The target is a crAss001_48 related protein from Pseudomonas, possibly one domain of it.

Target sequence: MRSKLADAAAPHPIAGDISHYPPHQQRVLIEYVELGDKLNKLNGFLETDLFKSLSAAEQERMTVQRGAMGDYHGVLADRIAAFGGEA

Starting binder, a nanobody, numbered sequentially along the chain: QVQLVESGGGLVQAGGSLRLSCAASGIISDLATVGWYRQAPGKERELVAGIIIIVGITYYADSVKGRFTISRDNAKNTVYLQMNSLKPEDTAVYYCAAKEYRDYGLAYWGQGTQVTVSS

Modelled complex:
Amino acid sequence: MRSKLADAAAPHPIAGDISHYPPHQQRVLIEYVELGDKLNKLNGFLETDLFKSLSAAEQERMTVQRGAMGDYHGVLADRIAAFGGEA
Amino acid sequence: QVQLVESGGGLVQAGGSLRLSCAASGIISDLATVGWYRQAPGKERELVAGIIIIVGITYYADSVKGRFTISRDNAKNTVYLQMNSLKPEDTAVYYCAAKEYRDYGLAYWGQGTQVTVSS
């Protein structure tokens, strides 16, 4: 199931049994955790001197990327919150 | 604003245990995630463990699975990291981190607590 791109990513980190969620919800949970970690790493990189040494255009693109990842992460959180039904 | 304060770090022999605490000024149940990261000298900060708050699901880095347990006490507004079978490789500054919903990936961070594991 792994690809060369997947070999660079951390394994599925969830420790508990999530098999009682339907498969699509399991994928949402896993993606949420993985995206959160990537976003934290990107936020850390944006604070480095190396980032600040990049071209203005690349800095802009990476800042836009952070925004998109943050919005997506938030949507995944909303979907997770709805797993038990609308309260 | 959420403020986070870590405690419980210290010096311990390999094979020993420590319990870290993260006390929050805001209500933990209103957060999307709360978790622990660590940073050893000369290394990048890395995920240790976390909780997806609304569903109570915990997650861990592979290097700590089976040895560390994250938990929370909503009444005390506190998240814990129980660290067992400690190894010298676990030596780092441990940070508590929390995220609110729809917060462009920005996290609130504590000031960190030092954990040193001697062989």

All structures and effects described here are computed predictions, not experimental measurements.

## Variant 1: L106→E

Binder L106, in CDR3, only grazes target N43 and R66. The change L106→E is predicted to leave binding about the same. The glutamate finds no steady partner, and binder Y101 loses its packing on target A77. Position 106 probably contributes little, and the starting design remains the parent sequence.

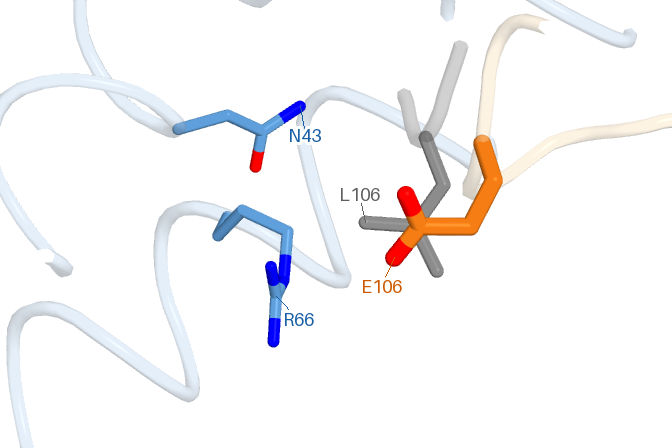
L106→E near target N43 and R66, with the old side chain gray, the new one orange and target residues blue. Throughout, dashed lines are the polar contacts of just the one model drawn; the text counts only contacts that most of the models share.

## Variant 2: T33→Y

Binder T33, in CDR1, packs against target Y32. Compared with the parent sequence, the T33→Y variant is expected to bind more weakly. It yields no reliable model of the complex, perhaps because a tyrosine ring needs more room than this site offers.

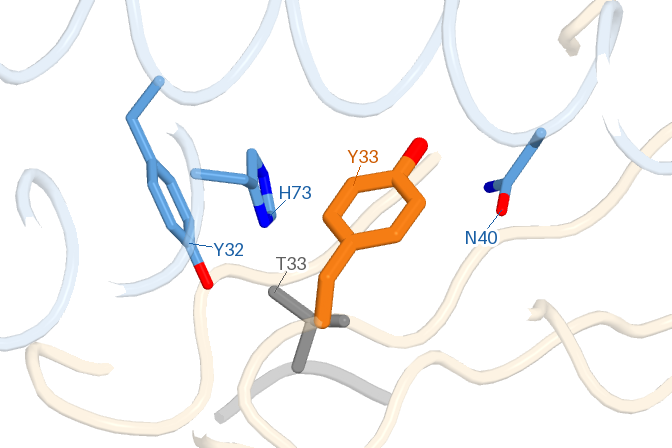
T33→Y with target Y32, N40 and H73.

## Variant 3: T58→W

In CDR2, T58 lightly brushes target I14, A15 and G16. The calculations predict essentially unchanged binding for T58→W. The new residue forms a backbone-to-backbone hydrogen bond with target A15, but that bond does not involve the indole ring, which apparently adds nothing.

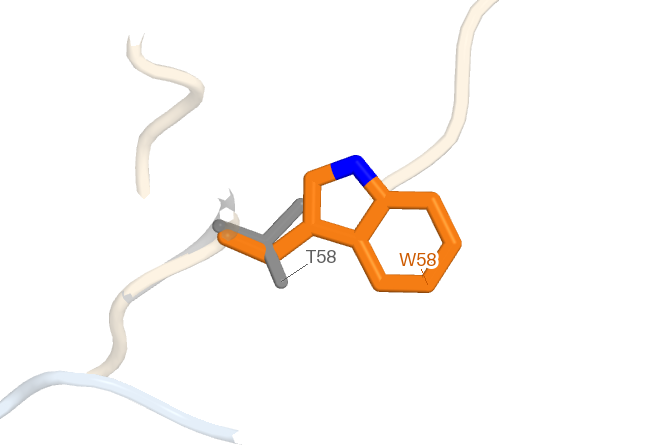
T58→W, with no target residue close enough to be drawn.

## Variant 4: R102→W

R102, in CDR3, has no steady contact with the target. The modelled affinity of the R102→W variant is on par with that of the parent sequence. Tryptophan packs on target G74, V75 and D78, so added contact alone does not guarantee a gain.

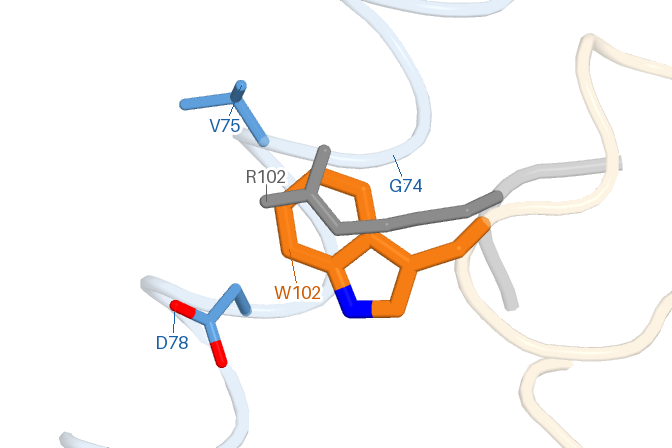
R102→W with target G74, V75 and D78.

## Variant 5: Y59→A

The CDR2 residue Y59 rests against target I14 and V33. Shortening it with Y59→A is predicted to hurt binding. The variant cannot be placed on the target with confidence, which suggests that the ring's cover of these two hydrophobic side chains helps hold the complex together.

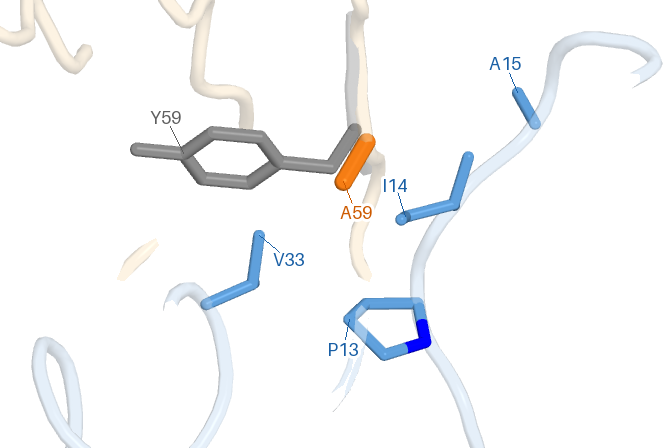
Y59→A, laid onto the earlier design's pose, with target P13, I14, A15 and V33.

## Variant 6: I57→V and Y101→R

I57, in CDR2, packs on target I18, Y21 and L29, while Y101, in CDR3, packs on target A77. With both I57→V and Y101→R, the variant is expected to bind more tightly than the parent sequence, and it becomes the new parent.

Valine keeps the contacts with I18 and Y21 but not L29, and arginine only skims A77. Elsewhere, binder Y37 gains a hydrogen bond to target D37, and binder K99 packs on target G36. The interface may be seating better, but neither change can be credited alone.

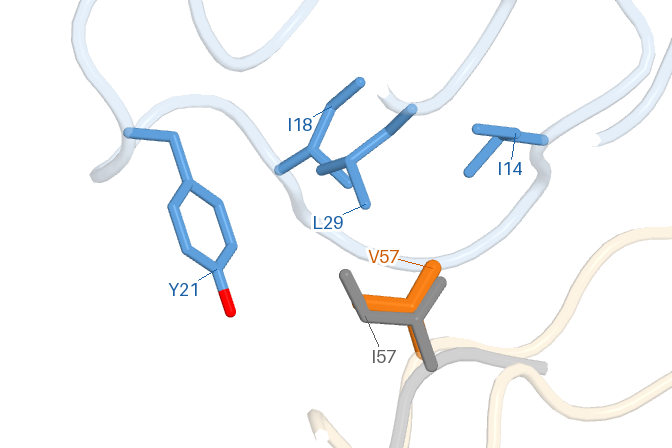
I57→V with target I14, I18, Y21 and L29.

## Variant 7: V57→S

The newly introduced V57 sits against target I18 and Y21. The calculations predict much weaker binding for V57→S. No dependable pose emerges. Isoleucine and valine both pack here, so a small polar serine probably leaves a hydrophobic patch without the partner it needs.

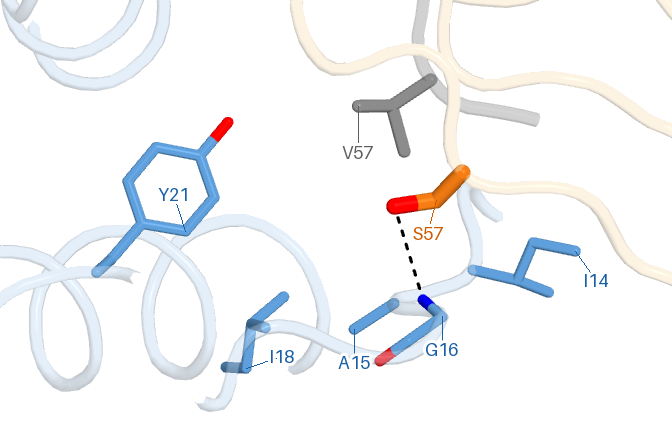
V57→S with target I14, A15, G16, I18 and Y21.

## Variant 8: A107→L

A107, in CDR3, makes only marginal contact with target N40. Predicted affinity declines with A107→L. Leucine has no steady target contact, binder Y37 loses its bond to target D37, and binder K99 loses both its packing on target G36 and its bond to N40. CDR2 gains contacts with target A15, L29 and I80, but these apparently cannot offset the disruption.

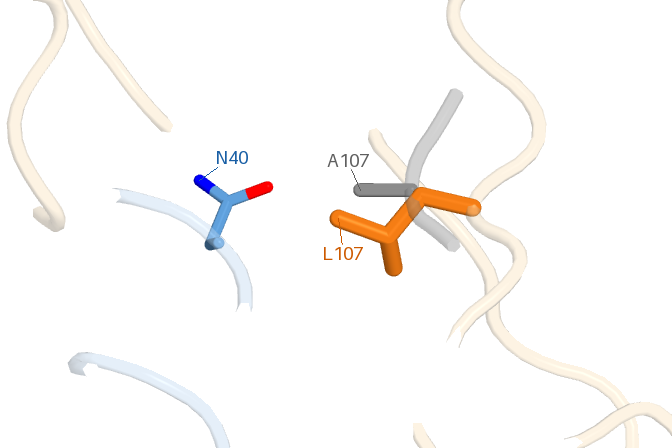
A107→L with target N40.

## Variant 9: Y104→R and L106→G

Within CDR3, Y104 packs on target D71 and L106 grazes target N43. Together, Y104→R and L106→G are predicted to impair binding. Arginine merely brushes target R66 and G67, and glycine stays loosely near N43, although binder I54 gains packing on target I80. Lost aromatic packing or a more flexible loop could be responsible; the paired changes do not separate these possibilities.

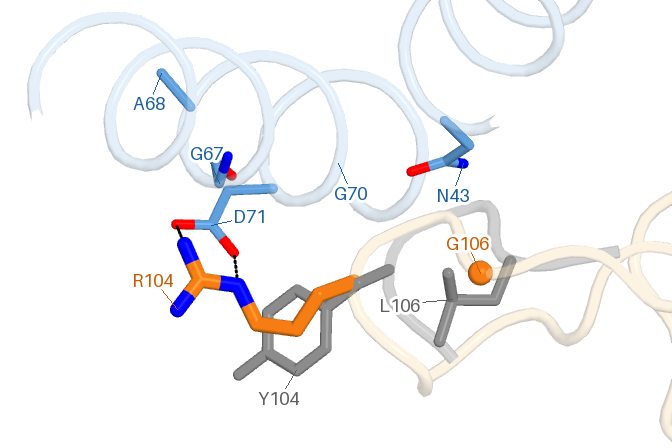
Y104→R and L106→G with target N43, G67, A68, G70 and D71.

## Variant 10: G105→I

G105, in CDR3, lies in light contact with target L39, N40, N43 and H73. The G105→I variant and the parent sequence are expected to bind about equally. The new residue packs on target R66 and forms a backbone hydrogen bond to N43. Meanwhile, binder Y37 loses its bond to target D37, and binder K99 its contacts with target G36 and N40. Gains and losses seem to cancel, and glycine is kept.

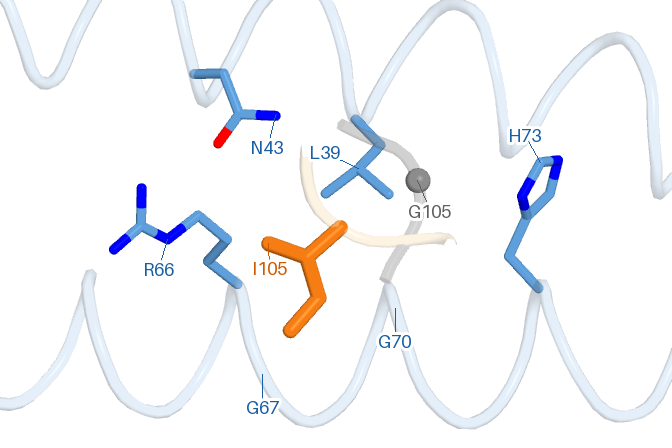
G105→I with target L39, N43, R66, G67, G70 and H73.

## Variant 11: V55→P

V55, in CDR2, packs against target I80. The calculations predict weaker binding for V55→P. Proline packs on target Y21 instead, and binder Y104 gains contact with target G74, while binder Y37 and K99 lose their contacts with target D37 and G36, respectively. Proline's constrained backbone may reshape the loop and unsettle the wider interface.

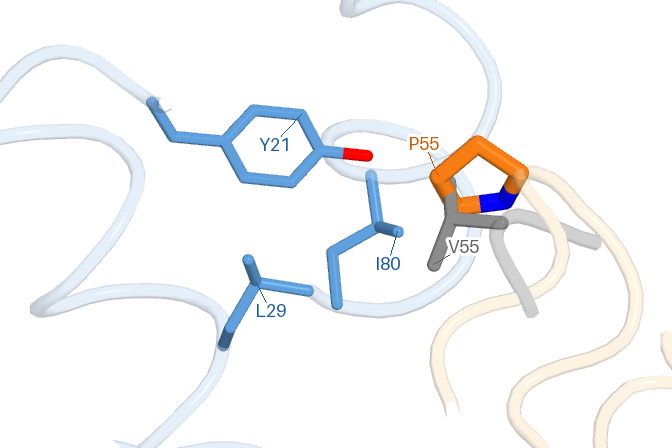
V55→P with target Y21, L29 and I80.

## Variant 12: G105→R

This change returns to G105, loosely bordered by target L39, N40, N43 and H73. The modelled affinity of the G105→R variant falls below that of the parent sequence. Arginine finds no steady partner. Binder Y104 gains packing on target G67, but binder Y37 loses its bonds to target D37 and N40, and binder K99 leaves target G36. Unlike isoleucine, arginine seems to disturb this region without compensating contacts of its own.

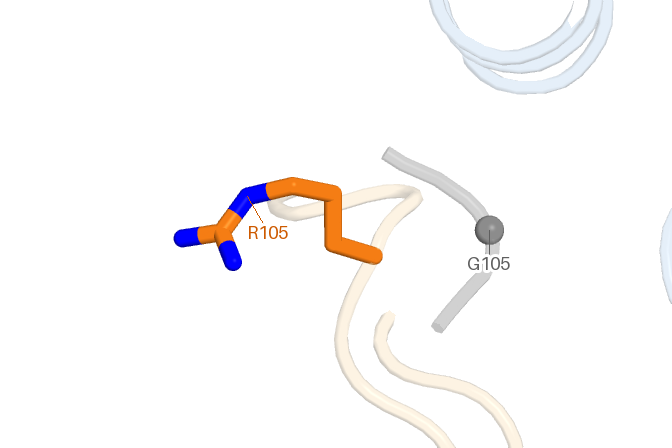
G105→R, with the old binder laid onto the new pose and no target residue close enough to be drawn.

## Variant 13: I52→F

I52, in CDR2, packs on target Y32 and V33. Enlarging it with I52→F is predicted to hurt binding. Phenylalanine keeps both contacts and also reaches target L29 and I80, yet binder Y37 loses its bond to target D37. The ring matches the hydrophobic surroundings but may be too bulky for the neighboring residues to seat well.

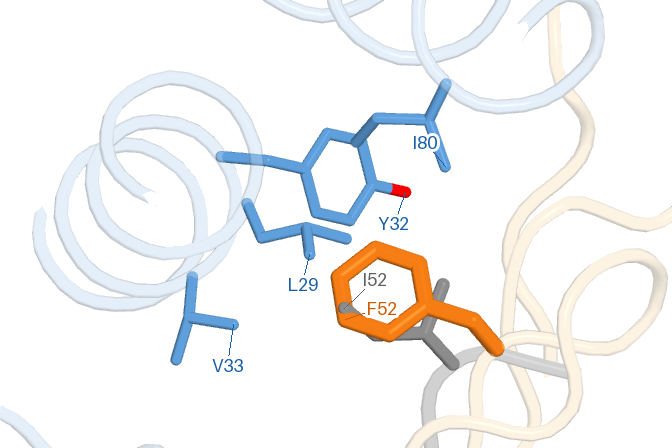
I52→F with target L29, Y32, V33 and I80.

## Variant 14: E100→S

E100, in CDR3, makes no lasting contact with the target. The E100→S variant is expected to bind more tightly than the parent sequence and replaces it. Serine has no steady contact either, so the contacts do not explain the gain. One possibility is that removing a negative charge eases the approach to a surface bearing target D37, D71 and D78.

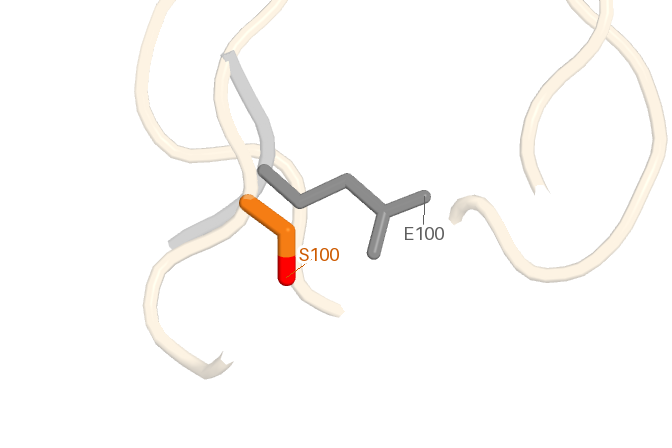
E100→S, with no target residue close enough to be drawn.

## Variant 15: K99→V

K99, in CDR3, packs on target G36 and H73 and forms a hydrogen bond with target N40. The calculations predict a large loss of binding for K99→V. Only the H73 contact survives. Valine lacks both the reach and the amino group of lysine, which are probably needed to engage G36 and N40.

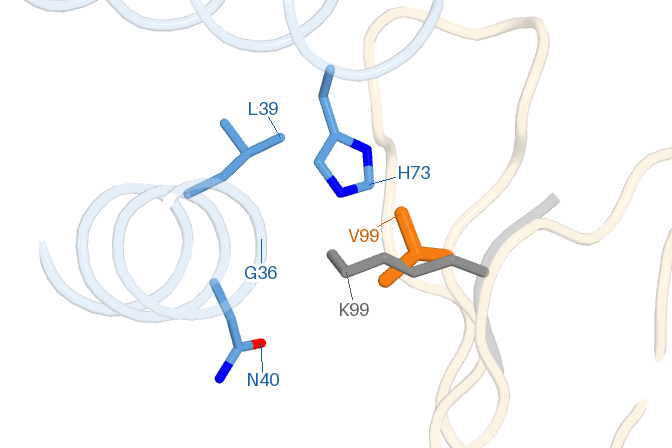
K99→V with target G36, L39, N40 and H73.

## Variant 16: G105→S

G105 still lies lightly against target L39, N40, N43 and H73. With G105→S, predicted affinity declines relative to the parent sequence. Serine makes no steady contact. Binder Y104 gains hydrogen bonds to target D78 and the G74 backbone, and binder Y59 packs on target P13. However, binder Y37 loses its bonds to target D37 and N40, and binder I52 leaves target V33. Even a small side chain appears to disturb the arrangement that glycine permits.

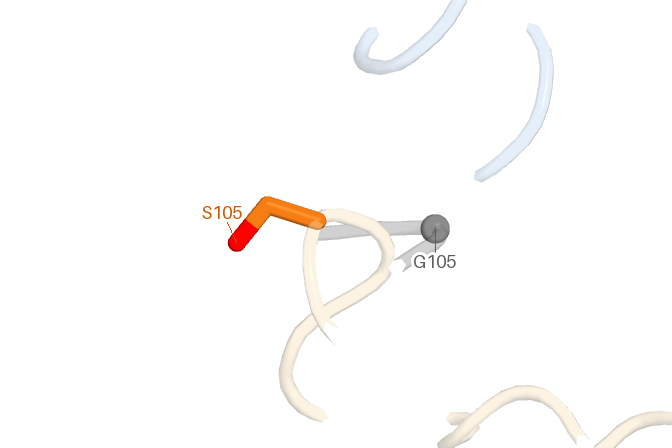
G105→S, with the old binder laid onto the new pose and no target residue close enough to be drawn.

## Variant 17: T33→S

T33, in CDR1, packs on target Y32. Removing its methyl group with T33→S is predicted to help binding, and the variant becomes the parent sequence. Serine keeps the packing and adds a hydrogen bond to Y32. The pose shifts, with binder I54 gaining contact with target A77 and binder K99 bonding to the backbone of target G36. Together with the tyrosine result, this suggests a tight site suited to a small hydroxyl-bearing residue.

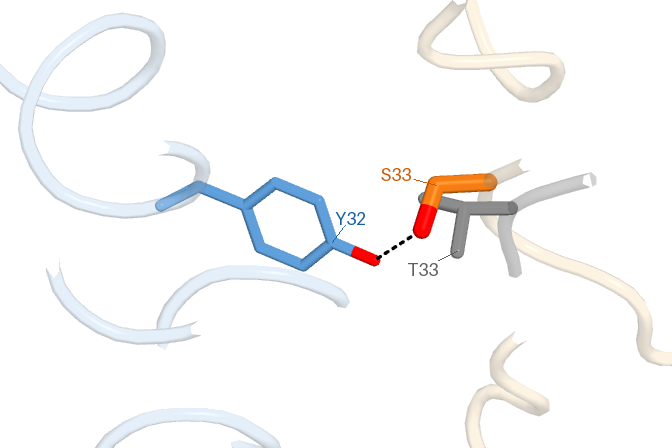
T33→S with target Y32.

## Variant 18: Y104→R and G105→L

In CDR3, Y104 now packs on target G70, and G105 grazes target L39, N40, G70 and H73. Carrying both Y104→R and G105→L, the variant is expected to bind more weakly than the parent sequence. Arginine packs on target G74 and forms a salt bridge with D78, while leucine only brushes target G67. The pose shifts, separating binder Y37 and L47 from target D37, and binder I52 from target V33. These losses probably outweigh the salt bridge, though neither change can be blamed alone.

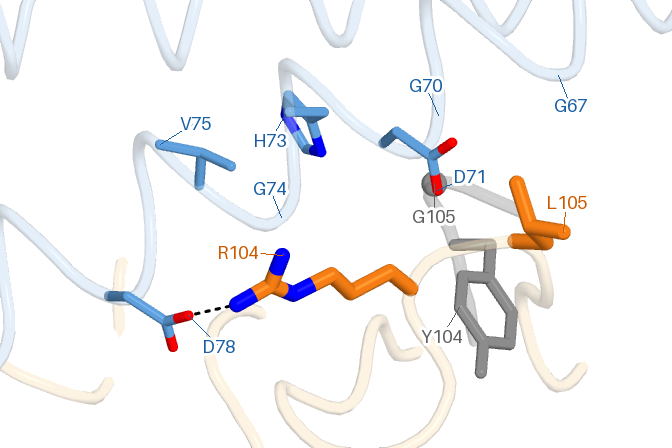
Y104→R and G105→L with target G67, G70, D71, H73, G74, V75 and D78.

## The final design

The best design overall is variant 17, which carries T33→S, I57→V, E100→S and Y101→R. It is predicted to bind far better than the starting nanobody, and its interface is modelled with confidence.

Final sequence: QVQLVESGGGLVQAGGSLRLSCAASGIISDLASVGWYRQAPGKERELVAGIIIIVGVTYYADSVKGRFTISRDNAKNTVYLQMNSLKPEDTAVYYCAAKSRRDYGLAYWGQGTQVTVSS

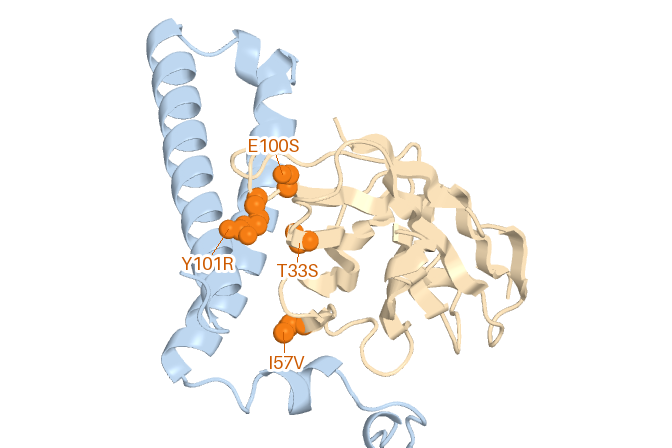
The final complex, with the target pale blue, the binder pale orange and side chains that differ from the start as orange spheres.

## What this target wants

The predictions favor a hydrophobic CDR2 with closely fitted side chains. Binder I52 packs on target L29, Y32, V33 and I80, with binder I54 and V55 also covering I80. Position 57 needs a branched hydrophobic residue against target I18 and Y21, and binder Y59 supplies a ring for target I14 and V33.

The models also favor specific polar contacts. A small serine at binder position 33 bonds to target Y32, binder K99 reaches target G36 and N40, and the binder's framework residue Y37 bonds to target D37 and N40. Binder R101 forms a salt bridge with target D78 in the final model, although its contribution is never isolated. Serine is preferred to glutamate at binder position 100, and no tested replacement improves on binder G105.

The predictions argue against added bulk at binder positions 33, 52 and 107, proline at 55, serine at 57, and shortening Y59 or K99. New contacts elsewhere bring no predicted gain when they come at the cost of the network around target G36, D37 and N40.